The target was a gamma-butyrobetaine hydroxylase-like N-terminal domain-containing protein from a Marinimicrobia bacterium. The site lay across several of its β-strands and their adjoining loops, and the binder was an antibody Fv of 230 residues, made of a heavy and a light variable domain.

Target sequence: MNEQQVQIKDTEIVNDYLLIQWTDETDSVISLRMMRDNCPCASCAGEKDVLGNVYKGPPLKMTAQSYQLKGLQPVGYYGLRPFWADSHTTGIYTIELLKELAAAE

Starting design: VH: EVKLVESGGGLVKPGGSLKLSCAASGFTFSSSFMSWVRQTADKRLEWVASITNDDTAYYSGSVKGRFTISRDIARNILYLQMSSLRSEDTAMYYCARGSKDDGYFDHWGQGTLVTVSS VL: DVVVTQTPLSLPVSLGDQASISCRSSEVYKWPLFIRLLEWYLQKPGQSPKLLIYKTSDRAPGVPDRFSGSGSGTDFTLKISRVEAEDLGVYYCFDINVGSLKFGGGTKLEIK

Co-folded model of the target and the binder:
Amino acid sequence: MNEQQVQIKDTEIVNDYLLIQWTDETDSVISLRMMRDNCPCASCAGEKDVLGNVYKGPPLKMTAQSYQLKGLQPVGYYGLRPFWADSHTTGIYTIELLKELAAAE
Amino acid sequence: EVKLVESGGGLVKPGGSLKLSCAASGFTFSSSFMSWVRQTADKRLEWVASITNDDTAYYSGSVKGRFTISRDIARNILYLQMSSLRSEDTAMYYCARGSKDDGYFDHWGQGTLVTVSS
Amino acid sequence: DVVVTQTPLSLPVSLGDQASISCRSSEVYKWPLFIRLLEWYLQKPGQSPKLLIYKTSDRAPGVPDRFSGSGSGTDFTLKISRVEAEDLGVYYCFDINVGSLKFGGGTKLEIK
């Protein structure tokens, strides 16, 4: 049985943390630093070539705004796209990734 | 160049089954989000199913329990197994890709026609 | 359930006219910081749909700047500043939020 499981029911920012309420009534807490430092976009996380080498874009200049959220966009059933105050918007965090980051805290 | 080619459509009786295929090329299939979208004769578009890069499947309420989306990463093929077909499933079925930088369906195939008729 | 309503259903124009298409979603989101974004697709006669606008206002590659998208919340608009023959076809909006994933009913842009 394919089980489109848990989805995001609600979110809240408290201090420097993102709180996620899931549709199964469980919760996750992720620091905004953990989220930003683990952005999955090609520029931040890099992409592999056919030989397994990882290539990243140029390092971004990080400021205090790089760790502040301006918005959160749900992306269908895939996950969540943060809009950071430094205008970085290229990372889509899947449900699985969000849970992994919350567990790593 | 991104290329998506659907196949497997045809005429089937109500209650029957049919398996659609979508051959994909020009992008890293294993890391992509893929969808099926259908268009009925009245030109309405309806999202049918999606599969993520971690193989999580999502279905519209109209097809849940009857259709199964899956993929073969080794062959770059997206599938839609349709069962318990009804007349309202008659439509052109499109394979579509999502991307990080573009929209939810940033590339579409040409479609394959499924007709469910007694 | 979310209902996505497009108006008008048919939009007859003369070449060179300005055109405007509205899309309204029935759902209201209440999260702090929630961003609702909408997409627009164009299906020309005999073709598959193609992405036109994403993130409400960003043009897909190759889309001319006479197309502009705008809106927020529940109300979104696609504008074409000067309609050309290649713009004719059916326009669809698409709501990509969780609990939606719904297309509007379509707007046929056609010559008067």
């Amino acid at each position: 049985m394919n089980e489109q499981q848990v989805q995001i029911k609600d979110t809240e920012i408290v201090n420097d943390y993102l709180l996620i309420q899931w549709t199964d009534e469980t919760d996750s807490v992720i620091s905004l630093r953990m989220m930003r430092d683990n952005c999955p976009c090609a520029s931040c996380a890099g992409e592999k070539d056919v030989l397994g080498n990882v290539y990243k874009g140029p390092p971004l200049k990080m400021t205090a705004q790089s760790y502040q959220l301006k918005g959160l966009q749900p992306v269908g059933y895939y996950g969540l796209r943060p809009f950071w105050a430094d205008s970085h918007t290229t990372g889509i965090y899947t449900i699985e990734l969000l849970k992994e980051l919350a567990a790593a805290e | 160049e991104v290329k998506l080619v659907e196949s497997g459509g045809g005429l089937v009786k109500p209650g029957g089954s049919l398996k659609l295929s979508c051959a994909a090329s020009g992008f890293t299939f294993s890391s992509s989000f893929m969808s099926w979208v259908r268009q009925t004769a009245d030109k309405r578009l309806e999202w049918v199913a999606s599969i993520t890069n971690d193989d999580t499947a999502y279905y519209s309420g109209s097809v849940k329990g009857r259709f199964t989306i899956s993929r073969d990463i080794a062959r770059n093929i997206l599938y839609l197994q349709m069962s318990s077909l009804r007349s309202e499933d008659t439509a052109m079925y499109y394979c579509a890709r999502g991307s990080k930088d573009d929209g939810y369906f940033d590339h579409w195939g040409q479609g394959t026609l499924v007709t469910v008729s007694s | 359930d979310v209902v996505v309503t497009q108006t008008p259903l048919s939009l007859p124009v003369s070449l060179g006219d300005q055109a405007s298409i509205s899309c309204r979603s029935s759902e209201v989101y209440k999260w702090p910081l929630f961003i609702r974004l909408l997409e627009w697709y164009l299906q020309k006669p005999g073709q598959s749909p193609k992405l036109l606008i994403y993130k409400t206002s960003d043009r897909a590659p190759g889309v001319p700047d006479r197309f502009s998208g705008s809106g927020s919340g529940t109300d979104f608009t696609l504008k074409i500043s000067r309609v050309e023959a290649e713009d004719l076809g059916v326009y669809y909006c698409f709501d990509i939020n969780v609990g939606s994933l719904k297309f509007g009913g379509g707007t046929k842009l056609e010559i008067k």

All structures and effects on binding described here were computed predictions, presumably reasonable but never measured. Residues are numbered sequentially along each chain, not by an antibody convention, and those marked heavy or light belong to the binder.

In the starting model, light CDR-L1 ran alongside the target strand containing Leu72 and Pro74, while light CDR-L3 met target Gly76. The heavy chain gathered around target Tyr77 and Tyr78. Each trial was built on the best design so far, called the incumbent, and compared with it.

Trial 1 introduced heavy p.Thr52Arg in CDR-H2, and as a result predicted affinity decreased. The threonine had rested against target Tyr78. The arginine variant could not be placed on the target with confidence, so its contacts were unknown. A long, charged side chain may have been hard to accommodate where a short, branched one had met the ring. The starting design remained the incumbent.

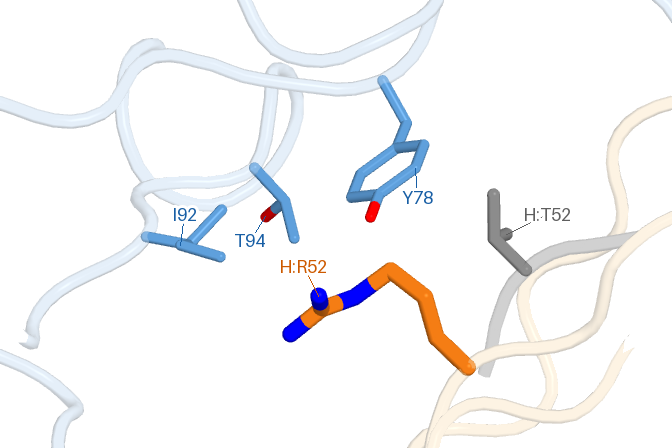
Heavy p.Thr52Arg beside target Tyr78, Ile92 and Thr94, with the old side chain gray, the new one orange and target residues blue, as in all close-ups. Throughout, dashed lines are the polar contacts of just the one model drawn; only those that persist from model to model count as bonds in the text.

Trial 2 combined heavy p.Phe33Ile in CDR-H1, heavy p.Tyr58Asn in CDR-H2 and light p.Phe34Asn in CDR-L1. The variant's modelled affinity, set against the incumbent's, came out behind. Heavy Phe33 had touched target Tyr78 and Thr94, and light Phe34 had covered target Pro74. Heavy Tyr58 had lain against target Gln4 and Tyr77, hydrogen bonding to the latter's backbone. No reliable arrangement emerged for the variant. Loss of aromatic surface was a plausible cause, but no single mutation could be blamed, and all were discarded.

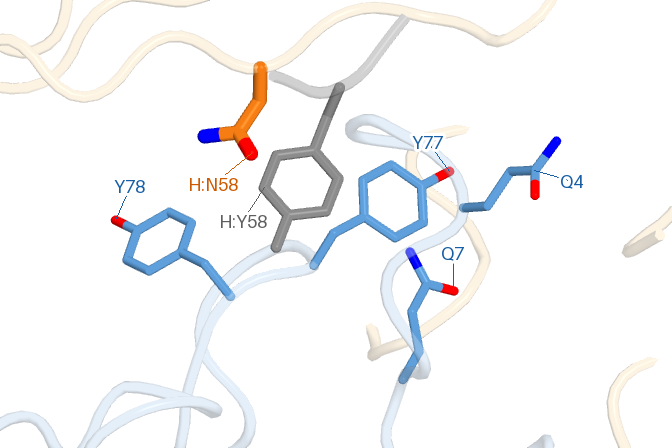
Heavy p.Tyr58Asn with target Gln4, Gln7, Tyr77 and Tyr78.

In trial 3, a variant carrying heavy p.Tyr59Thr, light p.Pro32Tyr and light p.Val98Leu was predicted to engage the target less strongly than the incumbent did. Heavy Tyr59 in CDR-H2 had made no lasting contact, light Pro32 in CDR-L1 had grazed target Thr11, and light Val98 in CDR-L3 had packed against target Pro74. The new complex was too uncertain to reveal a cause. Removing a proline can loosen a loop, but that possibility was not tested separately. None of these mutations was kept.

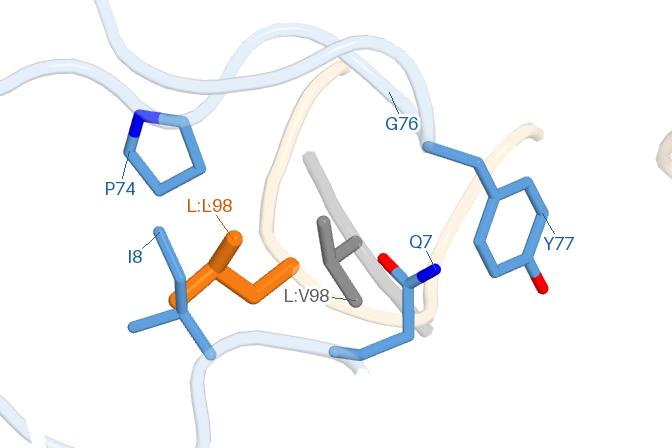
Light p.Val98Leu, laid onto the earlier design's pose, near target Pro74, Gly76 and Tyr77.

Trial 4 tested light p.Phe34Pro, which the prediction classified as affinity-reducing. The phenylalanine had lain on target Pro74, whereas the variant had no dependable binding geometry. Its neighbours, light Leu33 and Ile35, had both formed main-chain hydrogen bonds with target Leu72. Proline restricts the backbone, so it may have disturbed this pairing as well as removing the aromatic contact. The phenylalanine was retained.

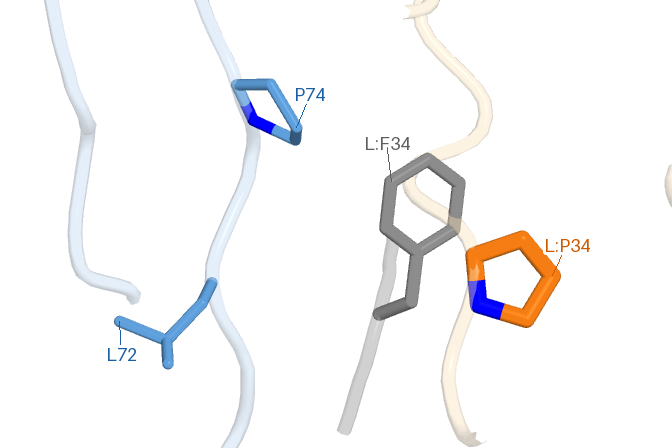
Light p.Phe34Pro, laid onto the earlier design's pose, with target Leu72 and Pro74.

Trial 5 made heavy p.Phe33Tyr, and predicted affinity held. Tyrosine met target Tyr78 and Thr94 just as phenylalanine had. Elsewhere, heavy Asp101 gained contact with target Cys41, and light Leu33 lost contact with target Leu69. The added hydroxyl apparently offered little beyond the existing ring, and the incumbent stood.

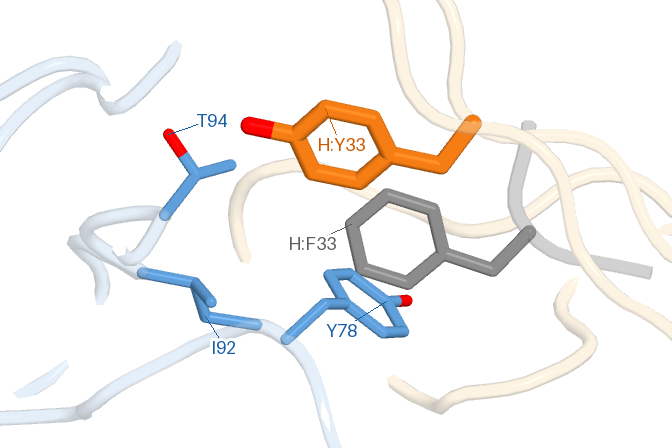
Heavy p.Phe33Tyr with target Tyr78, Ile92 and Thr94.

In trial 6, the computed affinity of the heavy p.Ser50Asp variant came out ahead of the incumbent's. This CDR-H2 serine had only brushed target Tyr78, whereas aspartate packed against it. No new salt bridge appeared, so the benefit may have come from the larger side chain's reach more than from its charge. Heavy Asp50 was carried forward.

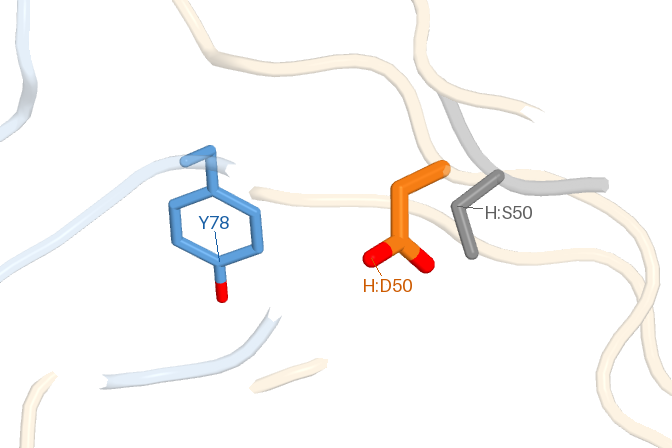
Heavy p.Ser50Asp beside target Tyr78.

In trial 7, the heavy p.Gly98Ile variant was predicted to engage the target far more strongly than the incumbent did. Glycine at this CDR-H3 position had made no stable contact, but isoleucine reached target Tyr78. Further along the loop, heavy Asp101 gained packing with target Cys41, a backbone-mediated hydrogen bond to target Arg81 and a main-chain pairing with target Gly91. Contacts lapsed between heavy Asp101 and target Thr90, heavy Tyr58 and target Gln4, and heavy Tyr104 and target Val75.

The isoleucine probably filled space beside the target's ring with nonpolar surface. Because a β-branched residue allows fewer backbone conformations than glycine, it may also have steadied the loop. This variant became the incumbent.

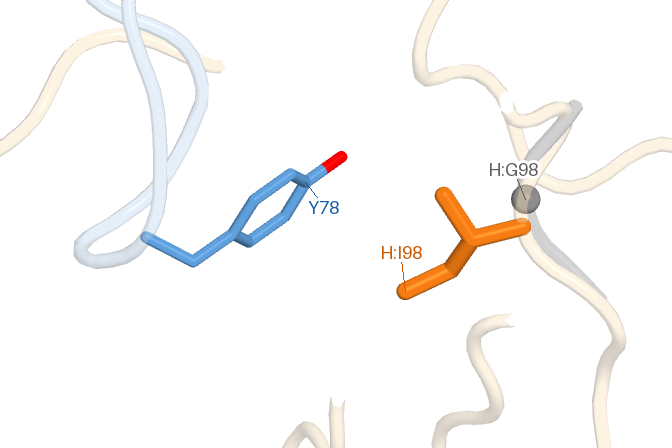
Heavy p.Gly98Ile beside target Tyr78.

Trial 8 joined heavy p.Phe33Leu, heavy p.Asp54Arg and heavy p.Ser99Leu, a combination classified as affinity-neutral in the prediction. Heavy Leu33 kept contact with target Tyr78 but not Thr94. In CDR-H2, heavy Asp54 had sat against the similarly charged target Glu96; arginine preserved the packing and formed a salt bridge with target Glu100. In CDR-H3, heavy Leu99 lost the serine's faint contact with target Ile92.

Heavy Thr52 also shifted from target Tyr78 to Glu96, and heavy Lys100 hydrogen bonded to the backbone of target Pro40. However, heavy Asp101 lost its pairing with target Gly91, and heavy Asp102 its salt bridge with target Arg81. Better charge matching may have been offset by these losses. The mutations were set aside.

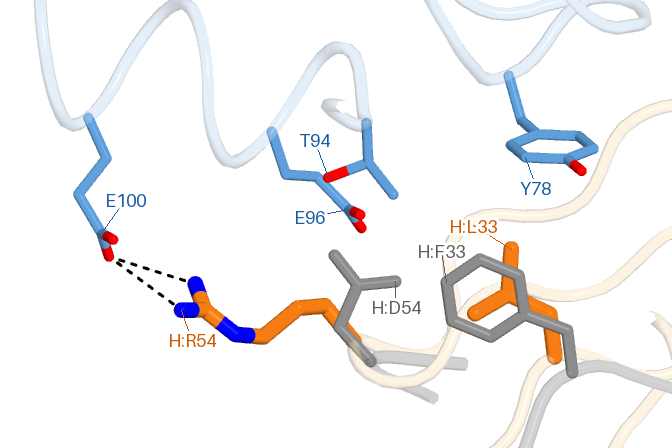
Heavy p.Phe33Leu and p.Asp54Arg with target Tyr78, Thr94, Glu96 and Glu100.

Trial 9 introduced light p.Val98Ser, after which modelled affinity stayed about level. In the incumbent, the valine touched target Pro74, Gly76 and Tyr77. Serine retained the Tyr77 contact and made a main-chain hydrogen bond with Gly76. That bond may have compensated for the lost packing, or the valine side chain may have contributed little. Valine stayed.

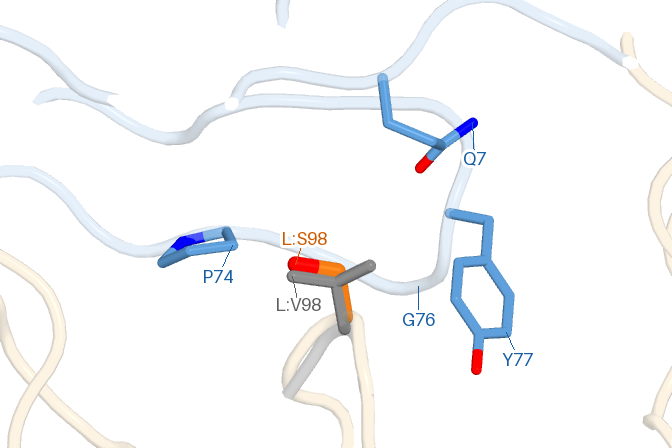
Light p.Val98Ser with target Gln7, Pro74, Gly76 and Tyr77.

Trial 10 examined heavy p.Phe33Leu alone, and its predicted affinity came out even with the incumbent's. Again leucine kept target Tyr78 and gave up Thr94. Heavy Lys100 gained a hydrogen bond to the backbone of target Gly46, while heavy Asp101 lost its bond to target Arg81. Together with trial 5, this suggested that several bulky side chains could serve here, aromatic or not. The incumbent was unchanged.

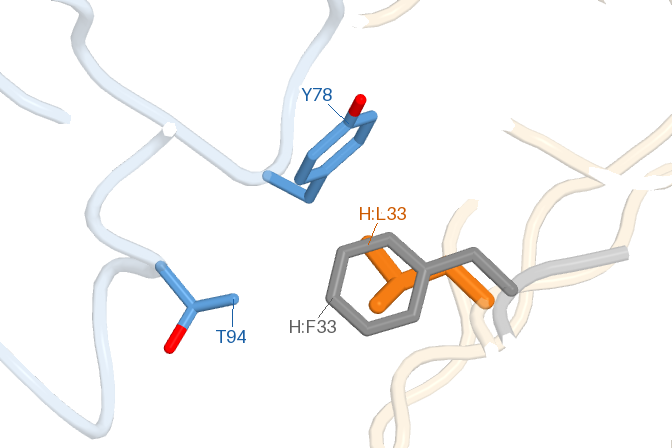
Heavy p.Phe33Leu with target Tyr78 and Thr94.

Trial 11 brought together heavy p.Thr52Ile, light p.Leu37Val and light p.Asn97Thr. This variant was predicted to engage the target more strongly than the incumbent did. Heavy Ile52 preserved the threonine's contact with target Tyr78 and added Thr94. In CDR-L1, light Leu37 had packed against target Gln73 and Phe83; valine kept Phe83 and made a backbone-mediated hydrogen bond to Gln73. In CDR-L3, light Asn97 had scarcely reached target Pro74, whereas threonine rested on it and hydrogen bonded to Gln73.

Packing also appeared between heavy Asp101 and target Thr90, light Tyr29 and target Pro74, and light Phe34 and target Gln73. Target Arg81 lost its hydrogen bond with heavy Asp101 and its salt bridge with heavy Asp102, but was no longer close to the positive charge of light Lys55. Unlike the arginine of trial 1, isoleucine kept heavy position 52 uncharged and β-branched, which plausibly suited the neighbouring ring. Credit could not be divided among the mutations, and all three entered the incumbent.

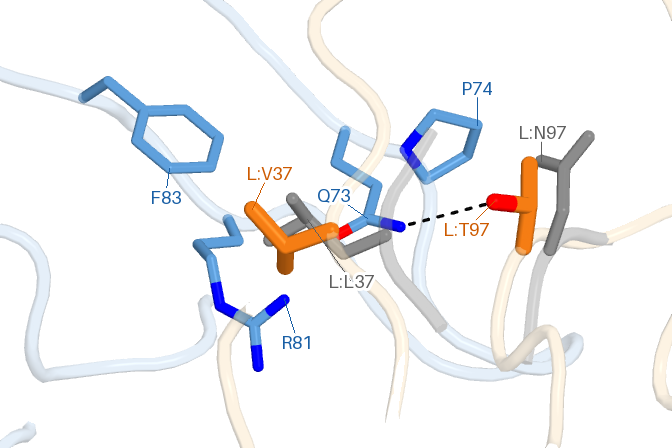
Light p.Leu37Val and p.Asn97Thr with target Gln73, Pro74, Arg81 and Phe83.

Trial 12 tested light p.Lys55Arg in CDR-L2, and its computed classification was affinity-neutral. Both side chains hydrogen bonded to target Thr89. One long, positively charged donor seemed to substitute for the other, and lysine was retained.

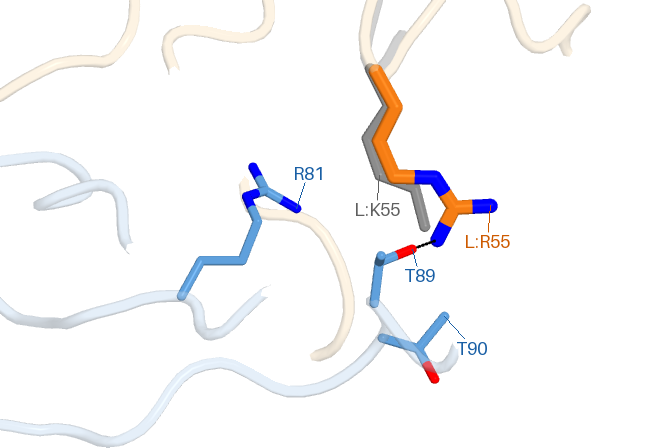
Light p.Lys55Arg with target Arg81, Thr89 and Thr90.

Trial 13 made light p.Val37Thr, and expected affinity held. Threonine, which resembles valine in shape but carries a hydroxyl, kept the contact with target Phe83, packed against target Gln73, and hydrogen bonded to target Gln73 and Arg81. Light Lys55 gained a bond to the backbone of target Thr89, while light Phe34 parted from target Gln73. The new bonds may only have repaid the cost of taking a hydroxyl out of water. The mutation was not adopted.

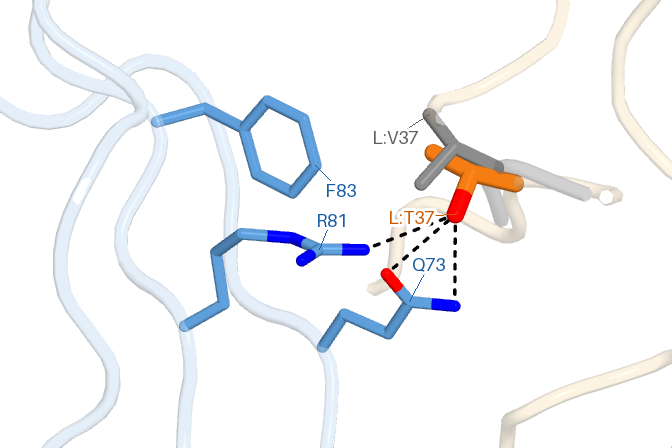
Light p.Val37Thr with target Gln73, Arg81 and Phe83.

In trial 14, the modelled affinity of light p.Ile96Leu, set against the incumbent's, came out about even. Either residue at this CDR-L3 position touched target Val75 and paired its backbone with that of target Gly76. The change in branching apparently mattered little to these contacts, and isoleucine stayed.

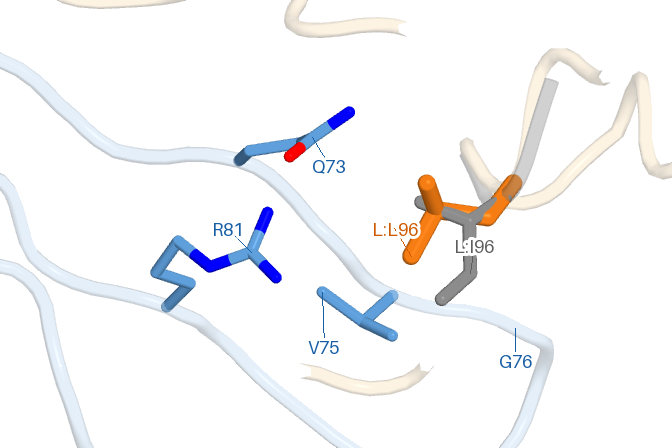
Light p.Ile96Leu with target Gln73, Val75, Gly76 and Arg81.

In trial 15, the heavy p.Asp102Glu variant was predicted to engage the target about as strongly as the incumbent did. The longer CDR-H3 residue kept the backbone-mediated hydrogen bond to target Arg81, adding a salt bridge to it and a hydrogen bond to target Thr90. Light Phe34 lost contact with target Gln73. That loss, or the cost of desolvating and ordering a flexible charged side chain, may have cancelled the gains. Aspartate was kept.

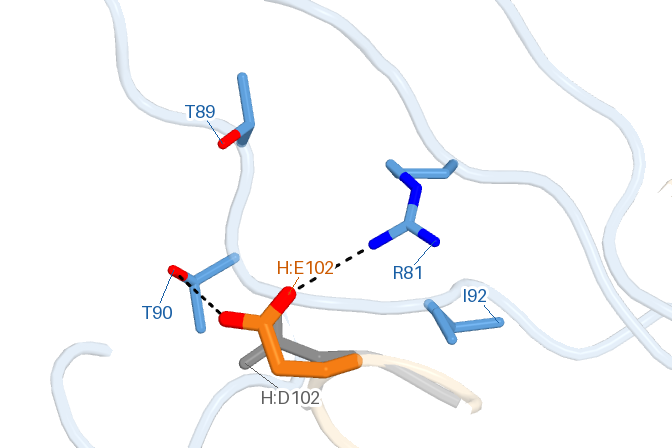
Heavy p.Asp102Glu with target Arg81, Thr89, Thr90 and Ile92.

The best design overall was therefore the incumbent from trial 11. It carried heavy p.Ser50Asp, p.Thr52Ile and p.Gly98Ile, with light p.Leu37Val and p.Asn97Thr. Its predicted binding was far better than that of the start, and its interface was modelled with confidence.

Final design: VH: EVKLVESGGGLVKPGGSLKLSCAASGFTFSSSFMSWVRQTADKRLEWVADIINDDTAYYSGSVKGRFTISRDIARNILYLQMSSLRSEDTAMYYCARISKDDGYFDHWGQGTLVTVSS VL: DVVVTQTPLSLPVSLGDQASISCRSSEVYKWPLFIRVLEWYLQKPGQSPKLLIYKTSDRAPGVPDRFSGSGSGTDFTLKISRVEAEDLGVYYCFDITVGSLKFGGGTKLEIK

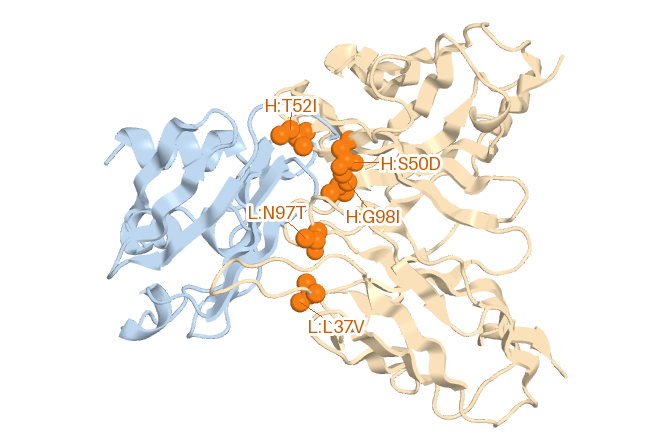
The whole final complex, with the target pale blue, the binder pale orange and the side chains that differ from the start as orange spheres.

Above all, the predictions favored close packing around target Tyr78. The clearest support was for isoleucine at heavy 98, followed by aspartate at heavy 50, each tested alone. Isoleucine at heavy 52 was favored in company with the small, branched light Val37 and Thr97, which met the target around Gln73, Pro74 and Phe83. Heavy 33 accepted phenylalanine, tyrosine or leucine.

The favored design also kept heavy Trp47 and Tyr58 against target Tyr77, and the hydrophobic light Trp31, Leu33, Phe34 and Ile35 along the target's strands. Main-chain bonds joined CDR-L1 to target Leu72, CDR-L3 to target Gly76 and CDR-H3 to target Gly91. Conservative changes were tolerated at light 37, 55 and 96 and heavy 102, as was serine at light 98.

The predictions disfavored arginine at heavy 52, proline at light 34, the joint removal of aromatic rings at heavy 33, heavy 58 and light 34, and the combination tried at heavy 59, light 32 and light 98. Variants with new salt bridges brought no clear advantage. What the predictions favored was a binder that filled the space around target Tyr78 while preserving its aromatic contacts and backbone pairing.